Side-chain edits to a minibinder against a Lasallia pustulata NB-ARC and TPR domain protein

The target was an NB-ARC and TPR domain protein from Lasallia pustulata, represented by a sequence that may cover only one domain. The site was a mostly helical surface bearing polar, acidic and nonpolar side chains.

Target sequence: MHRRALEGNEKAWGPEHTSTLDTVNRLGDLYADQGKMAEAEAMYRRALEGNEKAWGPEHTSTLNTVHSLGILYADQGKMAEAEAFTRRR

Starting minibinder, 90 residues: SDERAGRRAAEAMARWLRERGFPDVASAVLRIFRRVARGPVEHPERLLAEAEVAVSSVYDLSDGEPEEERRRLRHYGRILLRFVRRKLAQ

Folding the sequences together gives this model.
Amino acid sequence: MHRRALEGNEKAWGPEHTSTLDTVNRLGDLYADQGKMAEAEAMYRRALEGNEKAWGPEHTSTLNTVHSLGILYADQGKMAEAEAFTRRR
Amino acid sequence: SDERAGRRAAEAMARWLRERGFPDVASAVLRIFRRVARGPVEHPERLLAEAEVAVSSVYDLSDGEPEEERRRLRHYGRILLRFVRRKLAQ
């Protein structure tokens, strides 16, 4: 379901459009719910790059992804990365 | 119970997060609660750390809110972490 929506958004708007980036975040959440942490990380990193480019580092969409990625790093035992991401502000 | 209180705290923080534009952090808070409640947990030390980082994120994202709201969120964070710590110690 979400993967098909992502493909449609990429065709309509491109890979870095905000609608595409919202879908990428949703897919990251789905992967995290399934315990697929490497896949979740990949989605959140893509969303982070796009959000920073589109809105800058202080925008709520960027902060949403930054903190979500930090939480995911903690789940993986990567505490240095988790702290670095949650303290970027 | 600790679980019911923990669930309500997680839901309250998630509702606040969604209302302020942080839906993926909200999802993470609820996911952490569900994983702790459902047990067993393969790496309880990691799930505890994850919960602590998530609660810290809520506090950080509420910086700039009125003090009453920040106190309310800290109260919810303490309730959630109490449940998490006690459940994972079992």

The binder initially faced the site with its second and third helices and the loop preceding helix 2. Helix 2 ran past target Asn64, Asp29 and Asp33, while helix 3 covered target His67, Ile71 and Ala74. All structures and binding effects described here were computed and would need confirmation by experiment. Each step edited the best design so far, termed the incumbent, and was judged against it.

Step 1 changed binder Val53 to Ala, and the variant was predicted to bind far worse. From helix 3, the valine had rested against target Ile71 and Ala74, whereas the alanine variant could not be placed reliably on the target. Removing the branched side chain probably left this nonpolar patch poorly covered. The starting design remained the incumbent.

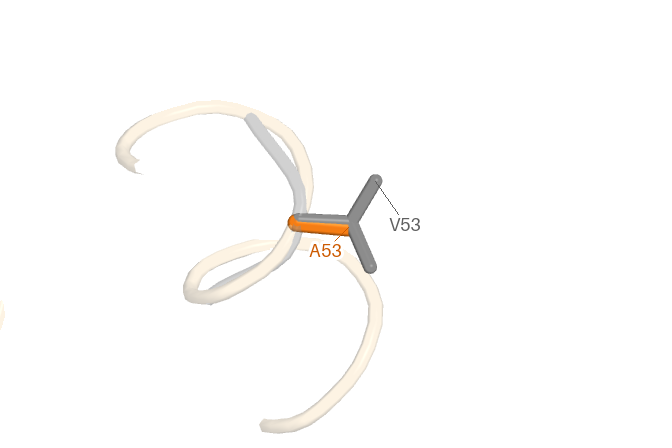
Binder Val53 to Ala, with the old binder overlaid on the new pose, the old side chain gray and the new orange; target residues, blue when shown, lie too far away to appear. In every panel, a dashed line is a polar contact in that particular model; the text counts only contacts that most of the models share.

Step 2 combined binder Phe22 to Ser with Val53 to Leu, and predicted engagement was greatly reduced relative to the incumbent. Phe22, in the loop, had lain against target Thr60 and Asn64, and the variant had no dependable bound arrangement. Serine may have offered too little surface, or leucine may have fitted poorly beside target Ile71 and Ala74, but the effects could not be separated. Neither edit was kept.

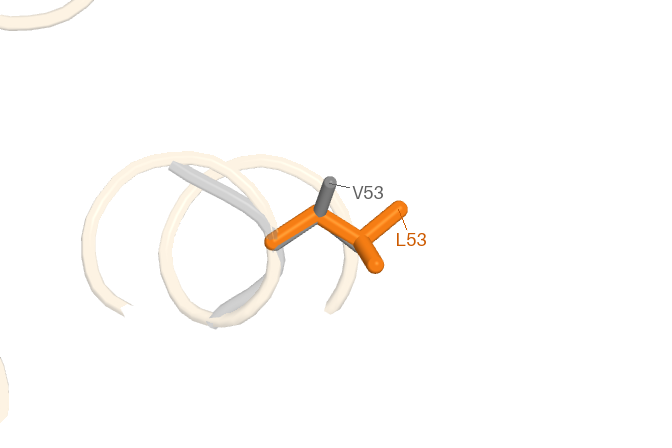
Binder Val53 to Leu, with the old binder overlaid on the new pose and no target residue near enough to draw.

With binder Arg35 to Ile in step 3, the modelled complex seemed much more loosely bound. The arginine on helix 2 had formed a salt bridge with target Asp75. No trustworthy placement emerged for the variant, plausibly because a short, nonpolar side chain cannot complement that carboxylate. Arg35 was retained.

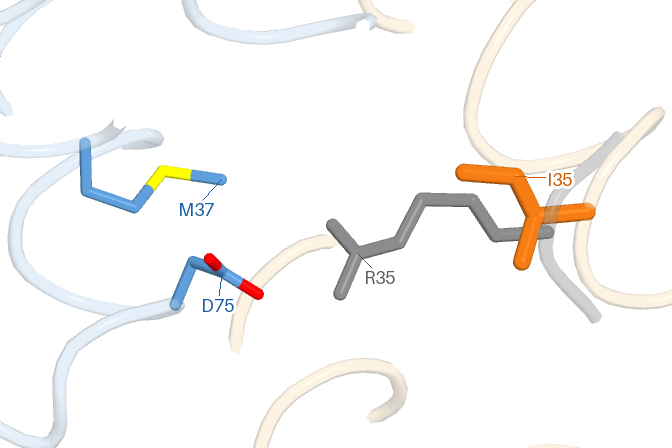
Binder Arg35 to Ile, shown with target Met37 and Asp75.

Upon editing binder Ser56 to Arg and Leu61 to Ile in step 4, the complex was predicted to form more readily. Ser56 had lacked a steady partner, while the arginine grazed target Glu83 and Thr86. Ile61 kept the leucine's contact with target His67 but gave up target Leu63, which binder Phe22 now reached. Weak charge attraction to Glu83 or better packing could have helped, although neither edit was tested alone. Both entered the new incumbent.

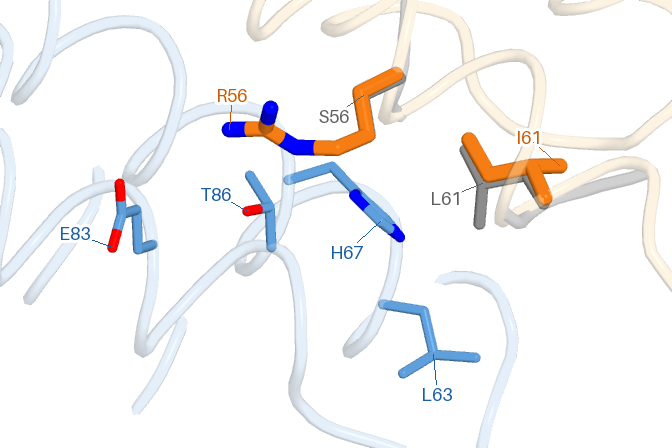
Binder Leu61 to Ile and Ser56 to Arg, shown with target Leu63, His67, Glu83 and Thr86.

The step 5 variant, binder Val25 to Tyr with Glu50 to Trp, was expected to bind far worse. Val25 had touched target His67 and made a backbone hydrogen bond to Asn64, while Glu50 had lain against target Ile71, Ala74 and Asp75. The variant's position was uncertain. Either aromatic ring might have crowded the interface, and both edits were dropped.

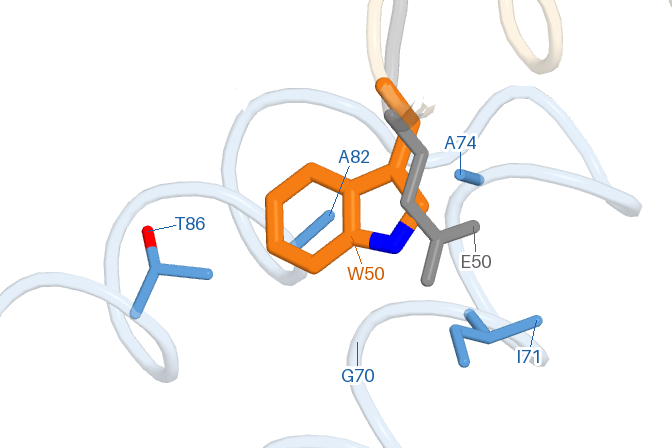
Binder Glu50 to Trp, with the old binder overlaid on the new pose, beside target Gly70, Ile71, Ala74, Ala82 and Thr86.

Step 6 set binder Ile61 to Tyr against the incumbent, and the predicted advantage went to the incumbent by a wide margin. Isoleucine had leaned on target His67, but tyrosine yielded no convincing complex. Since leucine and isoleucine had both been accommodated, the position appeared to suit a medium aliphatic side chain better than a long aromatic one with a polar tip.

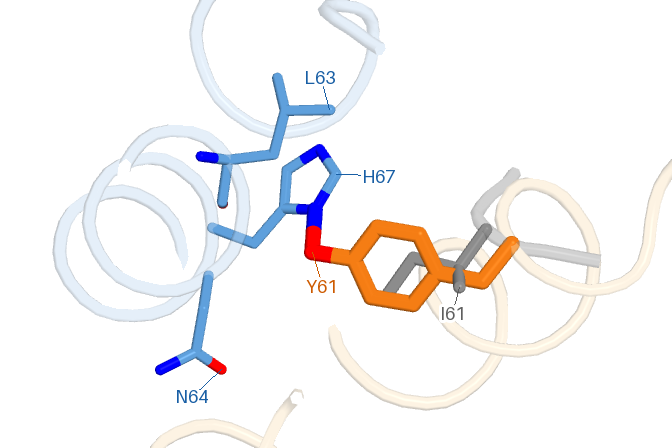
Binder Ile61 to Tyr, shown with target Leu63, Asn64 and His67.

Step 7 changed binder Arg31 to Lys and Arg34 to Asn, and the variant was predicted to bind much worse. Both arginines had formed salt bridges with target Asp33, and Arg31 had also touched target Ala32. New contacts could not be assigned reliably. Lysine keeps the charge without the broad guanidinium group and asparagine is neutral, so either could have weakened the pairing. Both arginines stayed.

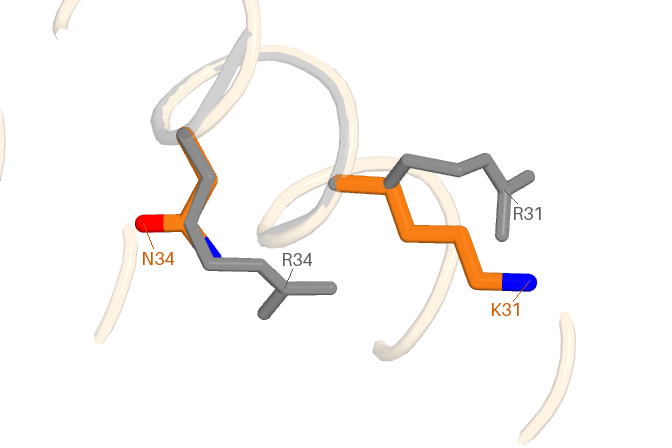
Binder Arg31 to Lys and Arg34 to Asn, with the old binder overlaid on the new pose and no target residue within drawing range.

Step 8 paired binder Phe22 to Lys with Arg35 to Gly, and computed engagement fell sharply. The edits removed the ring that had covered target Thr60, Leu63 and Asn64, along with the partner of target Asp75, and left no well-defined binding mode. Glycine may also have destabilized helix 2. Losing Arg35 had already been costly in step 3, so this rejected pair revealed little about Phe22 itself.

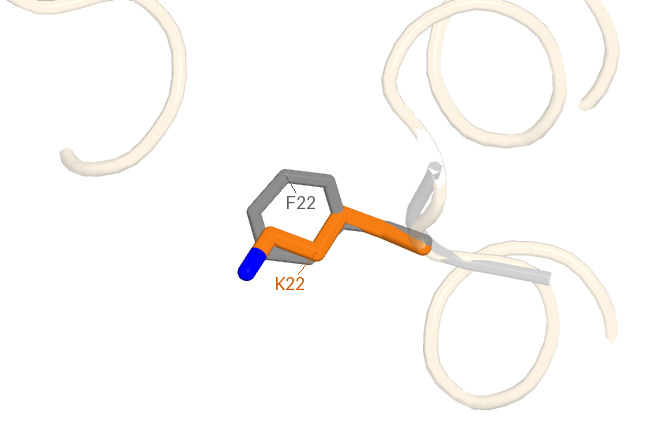
Binder Phe22 to Lys, with the old binder overlaid on the new pose and no target residue close enough to appear.

With binder Asp63 to Trp in step 9, the modelled complex seemed far more loosely bound. This helix 3 aspartate had made no persistent contact with the target, and the variant could not be positioned with confidence. The contacts therefore did not explain the loss. The edit was discarded.

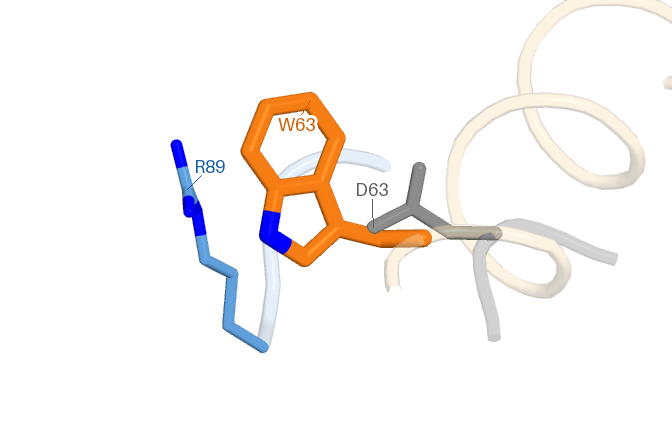
Binder Asp63 to Trp, shown with target Arg89.

Upon editing binder Asp24 to Tyr in step 10, the complex was predicted to form much less readily. The aspartate had sat against target Asn25 and the like-charged Asp29 while hydrogen bonding to Asn64. Tyrosine instead lay against target Ala32, Ser68 and Ile71. Binder Val25 lost its backbone bond to Asn64, and binder Arg31 lost its hold on Ala32 and Asp33. The ring apparently disturbed helix 2 enough to outweigh any relief of repulsion, and it was not kept.

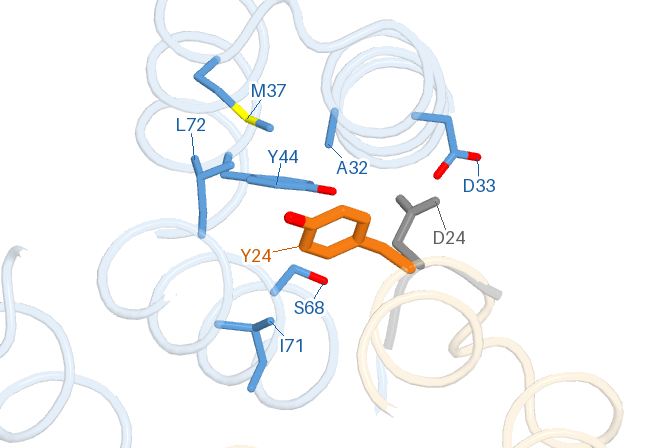
Binder Asp24 to Tyr, with the old binder overlaid on the new pose, among target residues including Ala32, Asp33, Ser68 and Ile71.

The step 11 variant, binder Val25 to Asn, was expected to bind far worse. Valine had rested on target His67 with its backbone bonded to target Asn64, whereas asparagine gave no reliable placement. Although asparagine offers the same backbone groups, a compact nonpolar side chain may have been needed to seat them. Val25 was retained.

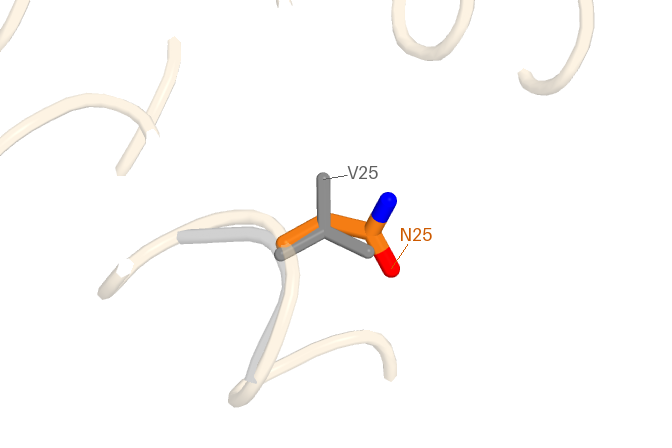
Binder Val25 to Asn, with the old binder overlaid on the new pose and no target residue near enough to show.

Step 12 compared binder Arg34 to Lys with the incumbent, and predicted binding was a tie. The salt bridge to target Asp33 disappeared, and lysine found no steady replacement. That bridge thus seemed dispensable, at least while the position stayed positive and binder Arg31 remained. The incumbent kept its arginine.

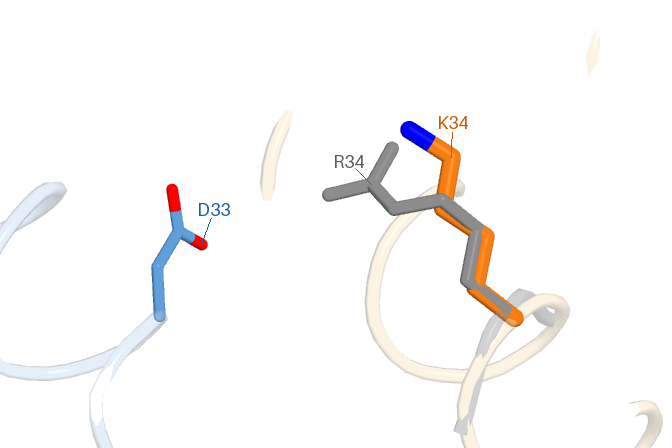
Binder Arg34 to Lys, shown with target Asp33.

Step 13 changed binder Asp60 to Asn, and the variant was predicted to bind better. Aspartate had only brushed target His67 and Thr86, whereas asparagine hydrogen bonded to the Thr86 backbone. Binder Val53 also reached Thr86, while binder Arg46 lost contact with target Gly77. An amide can donate a hydrogen bond to a backbone carbonyl and a carboxylate cannot, which probably explained the gain. This variant became the incumbent.

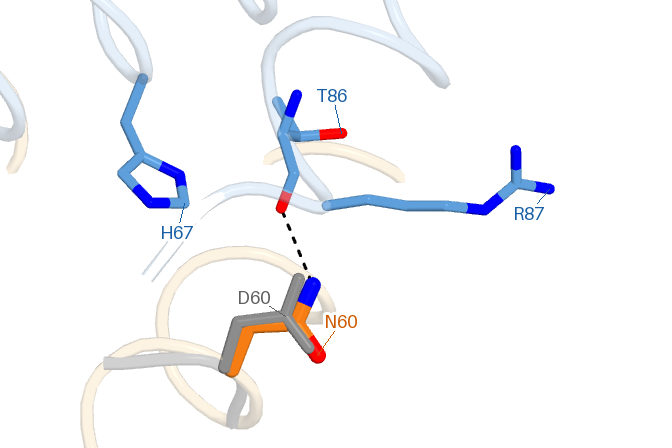
Binder Asp60 to Asn, shown with target His67, Thr86 and Arg87.

Step 14 changed binder Asp24 to Ser, and predicted engagement was greatly improved. Serine preserved the hydrogen bonding to target Asn64 and added bonds to target Asn25 and Asp29. Binder Pro23 gained contact with Asn64, although binder Val25 and Ser57 lost packing against target Asn64 and His67, respectively. The likely benefit was that a small hydroxyl turned a repulsive encounter with Asp29 into a favorable one. The edit was carried forward.

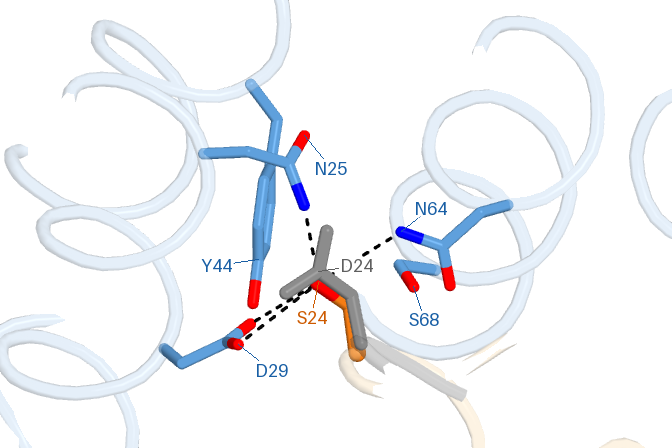
Binder Asp24 to Ser, shown with target Asn25, Asp29, Tyr44, Asn64 and Ser68.

With binder Phe22 to Val and Ser24 to Met in step 15, the modelled complex seemed much more loosely bound. Valine reached only target Asn64, and methionine traded the serine's hydrogen bonds for packing against target Ala32, Ser68, Ile71 and Leu72. The binder shifted, its Val25 losing backbone bonds to Asn64 and Ser68. New contacts, including a salt bridge from binder Arg31 to target Asp75, evidently did not compensate. Neither edit could be blamed alone, and both were dropped.

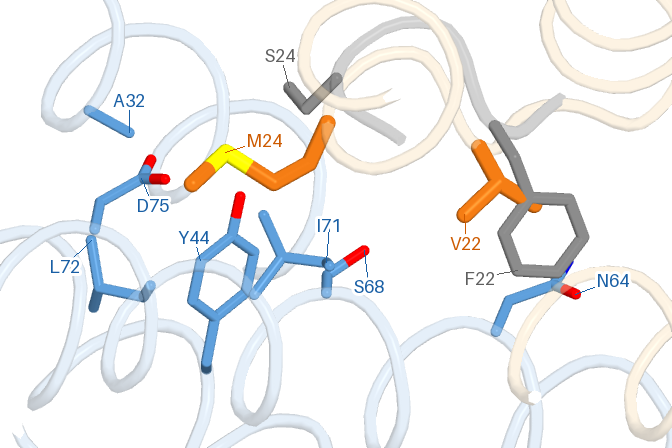
Binder Ser24 to Met and Phe22 to Val, with the old binder overlaid on the new pose, among target residues including Ala32, Asn64, Ser68, Ile71 and Leu72.

Upon editing binder Glu50 to Ala in step 16, the complex was predicted to form about as readily. Alanine still touched target Ala74 and Asp75 and removed the like charge beside Asp75, but it no longer reached target Ile71. Packing elsewhere showed both gains and losses. Reduced repulsion may have balanced reduced coverage, and the incumbent was unchanged.

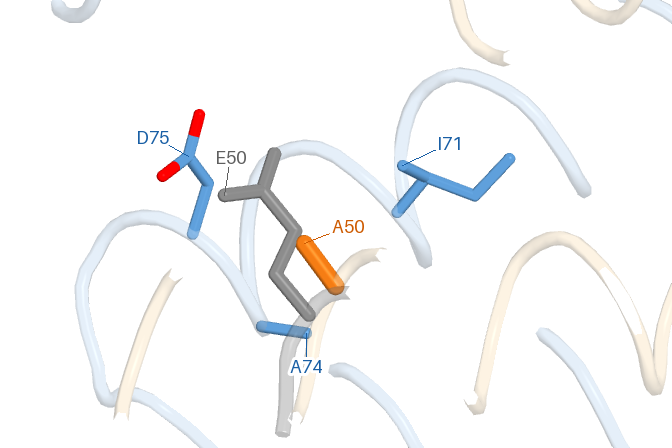
Binder Glu50 to Ala, shown with target Ile71, Ala74 and Asp75.

The step 17 variant, binder Ser24 to Phe, was expected to bind far worse. The ring lay against target Asn25, Arg26, Asp29 and Asn64, and the backbone bond to Asn64 survived, but the side-chain hydrogen bonds were gone. Covering these polar groups without offering them partners was probably unfavorable. Ser24 stayed.

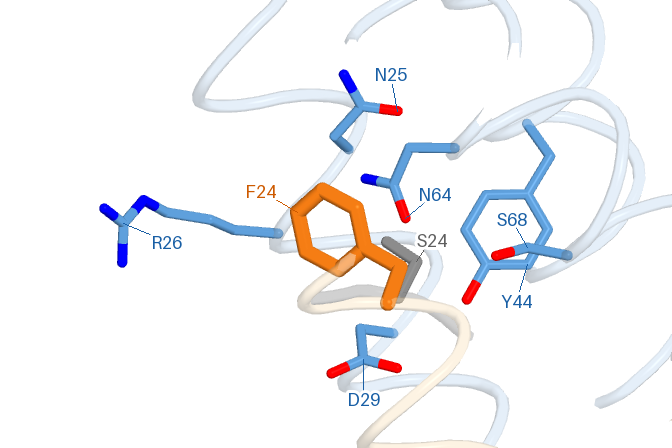
Binder Ser24 to Phe, shown with target Asn25, Arg26, Asp29, Tyr44, Asn64 and Ser68.

Step 18 set binder Ser24 to Asn against the incumbent, and the two were about level in predicted binding. Asparagine hydrogen bonded to target Asp29, Asn64 and the backbone of Asn25, while binder Ser27 gained a bond to Asp29. Another compact, neutral, polar residue thus appeared able to fill the serine's role, though it did not displace the incumbent.

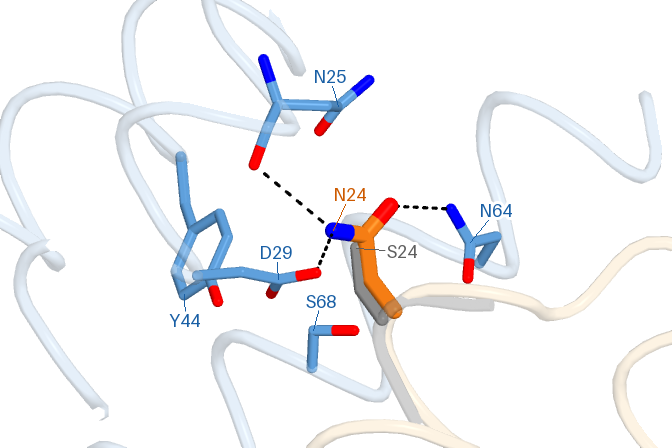
Binder Ser24 to Asn, shown with target Asn25, Asp29, Tyr44, Asn64 and Ser68.

Step 19 changed binder Ser24 to His and Arg46 to Leu, and the variant was predicted to bind much worse. Histidine still bonded to target Asp29 but lacked the serine's side-chain bonds to Asn25 and Asn64, and binder Val25 lost its backbone bond to target Ser68. Leucine settled against target Asp75, where arginine had only skimmed Ala74 through Gly77. A poorly fitting ring would agree with the other results at position 24, but the leucine's share was unknown. Neither edit was kept.

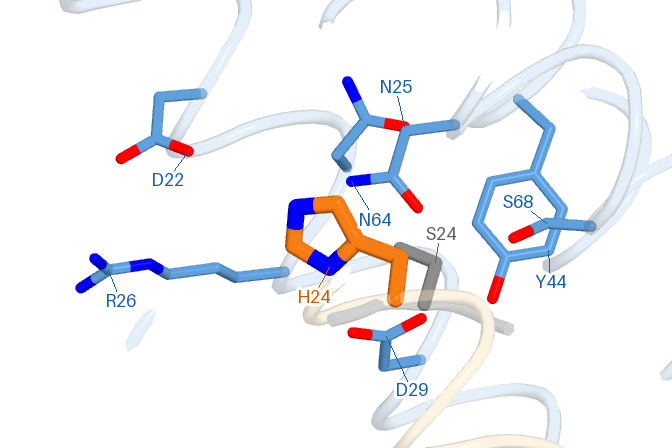
Binder Ser24 to His, shown with target residues including Asn25, Arg26, Asp29, Asn64 and Ser68.

The best design overall came from step 14 and was predicted to bind far better than the start. It carried Asp24 to Ser, Ser56 to Arg, Asp60 to Asn and Leu61 to Ile.

Final sequence: SDERAGRRAAEAMARWLRERGFPSVASAVLRIFRRVARGPVEHPERLLAEAEVAVRSVYNISDGEPEEERRRLRHYGRILLRFVRRKLAQ

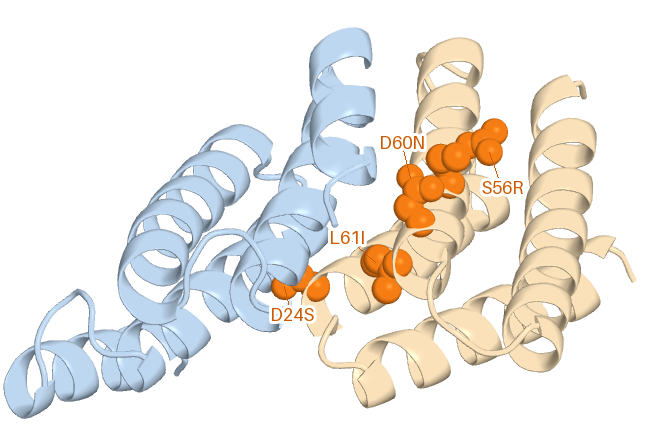
The whole final complex, with the target pale blue, the binder pale orange and the side chains that differ from the start as orange spheres.

Taken together, the predictions favored a compact, neutral hydrogen-bonding residue, Ser or Asn, at binder position 24, facing target Asn25, Asp29 and Asn64. Beside it they favored Val25, with its side chain on target His67 and its backbone bonded to Asn64 and Ser68. Arginine was preferred to isoleucine at binder position 35, opposite target Asp75. Binder Phe22 covered target Thr60, Leu63 and Asn64, and binder Arg31 paired with target Asp33, although neither was edited alone.

On binder helix 3, the predictions favored Val53 against target Ile71 and Ala74, an amide at position 60 for the target Thr86 backbone, and a medium aliphatic residue at position 61 against target His67. The binder tolerated lysine at position 34 and alanine at position 50. The predictions weighed against a negative charge or an aromatic ring at binder position 24, asparagine at 25, loss of the positive charge at 35, trimming Val53 to alanine, and large aromatic side chains at 61 or 63.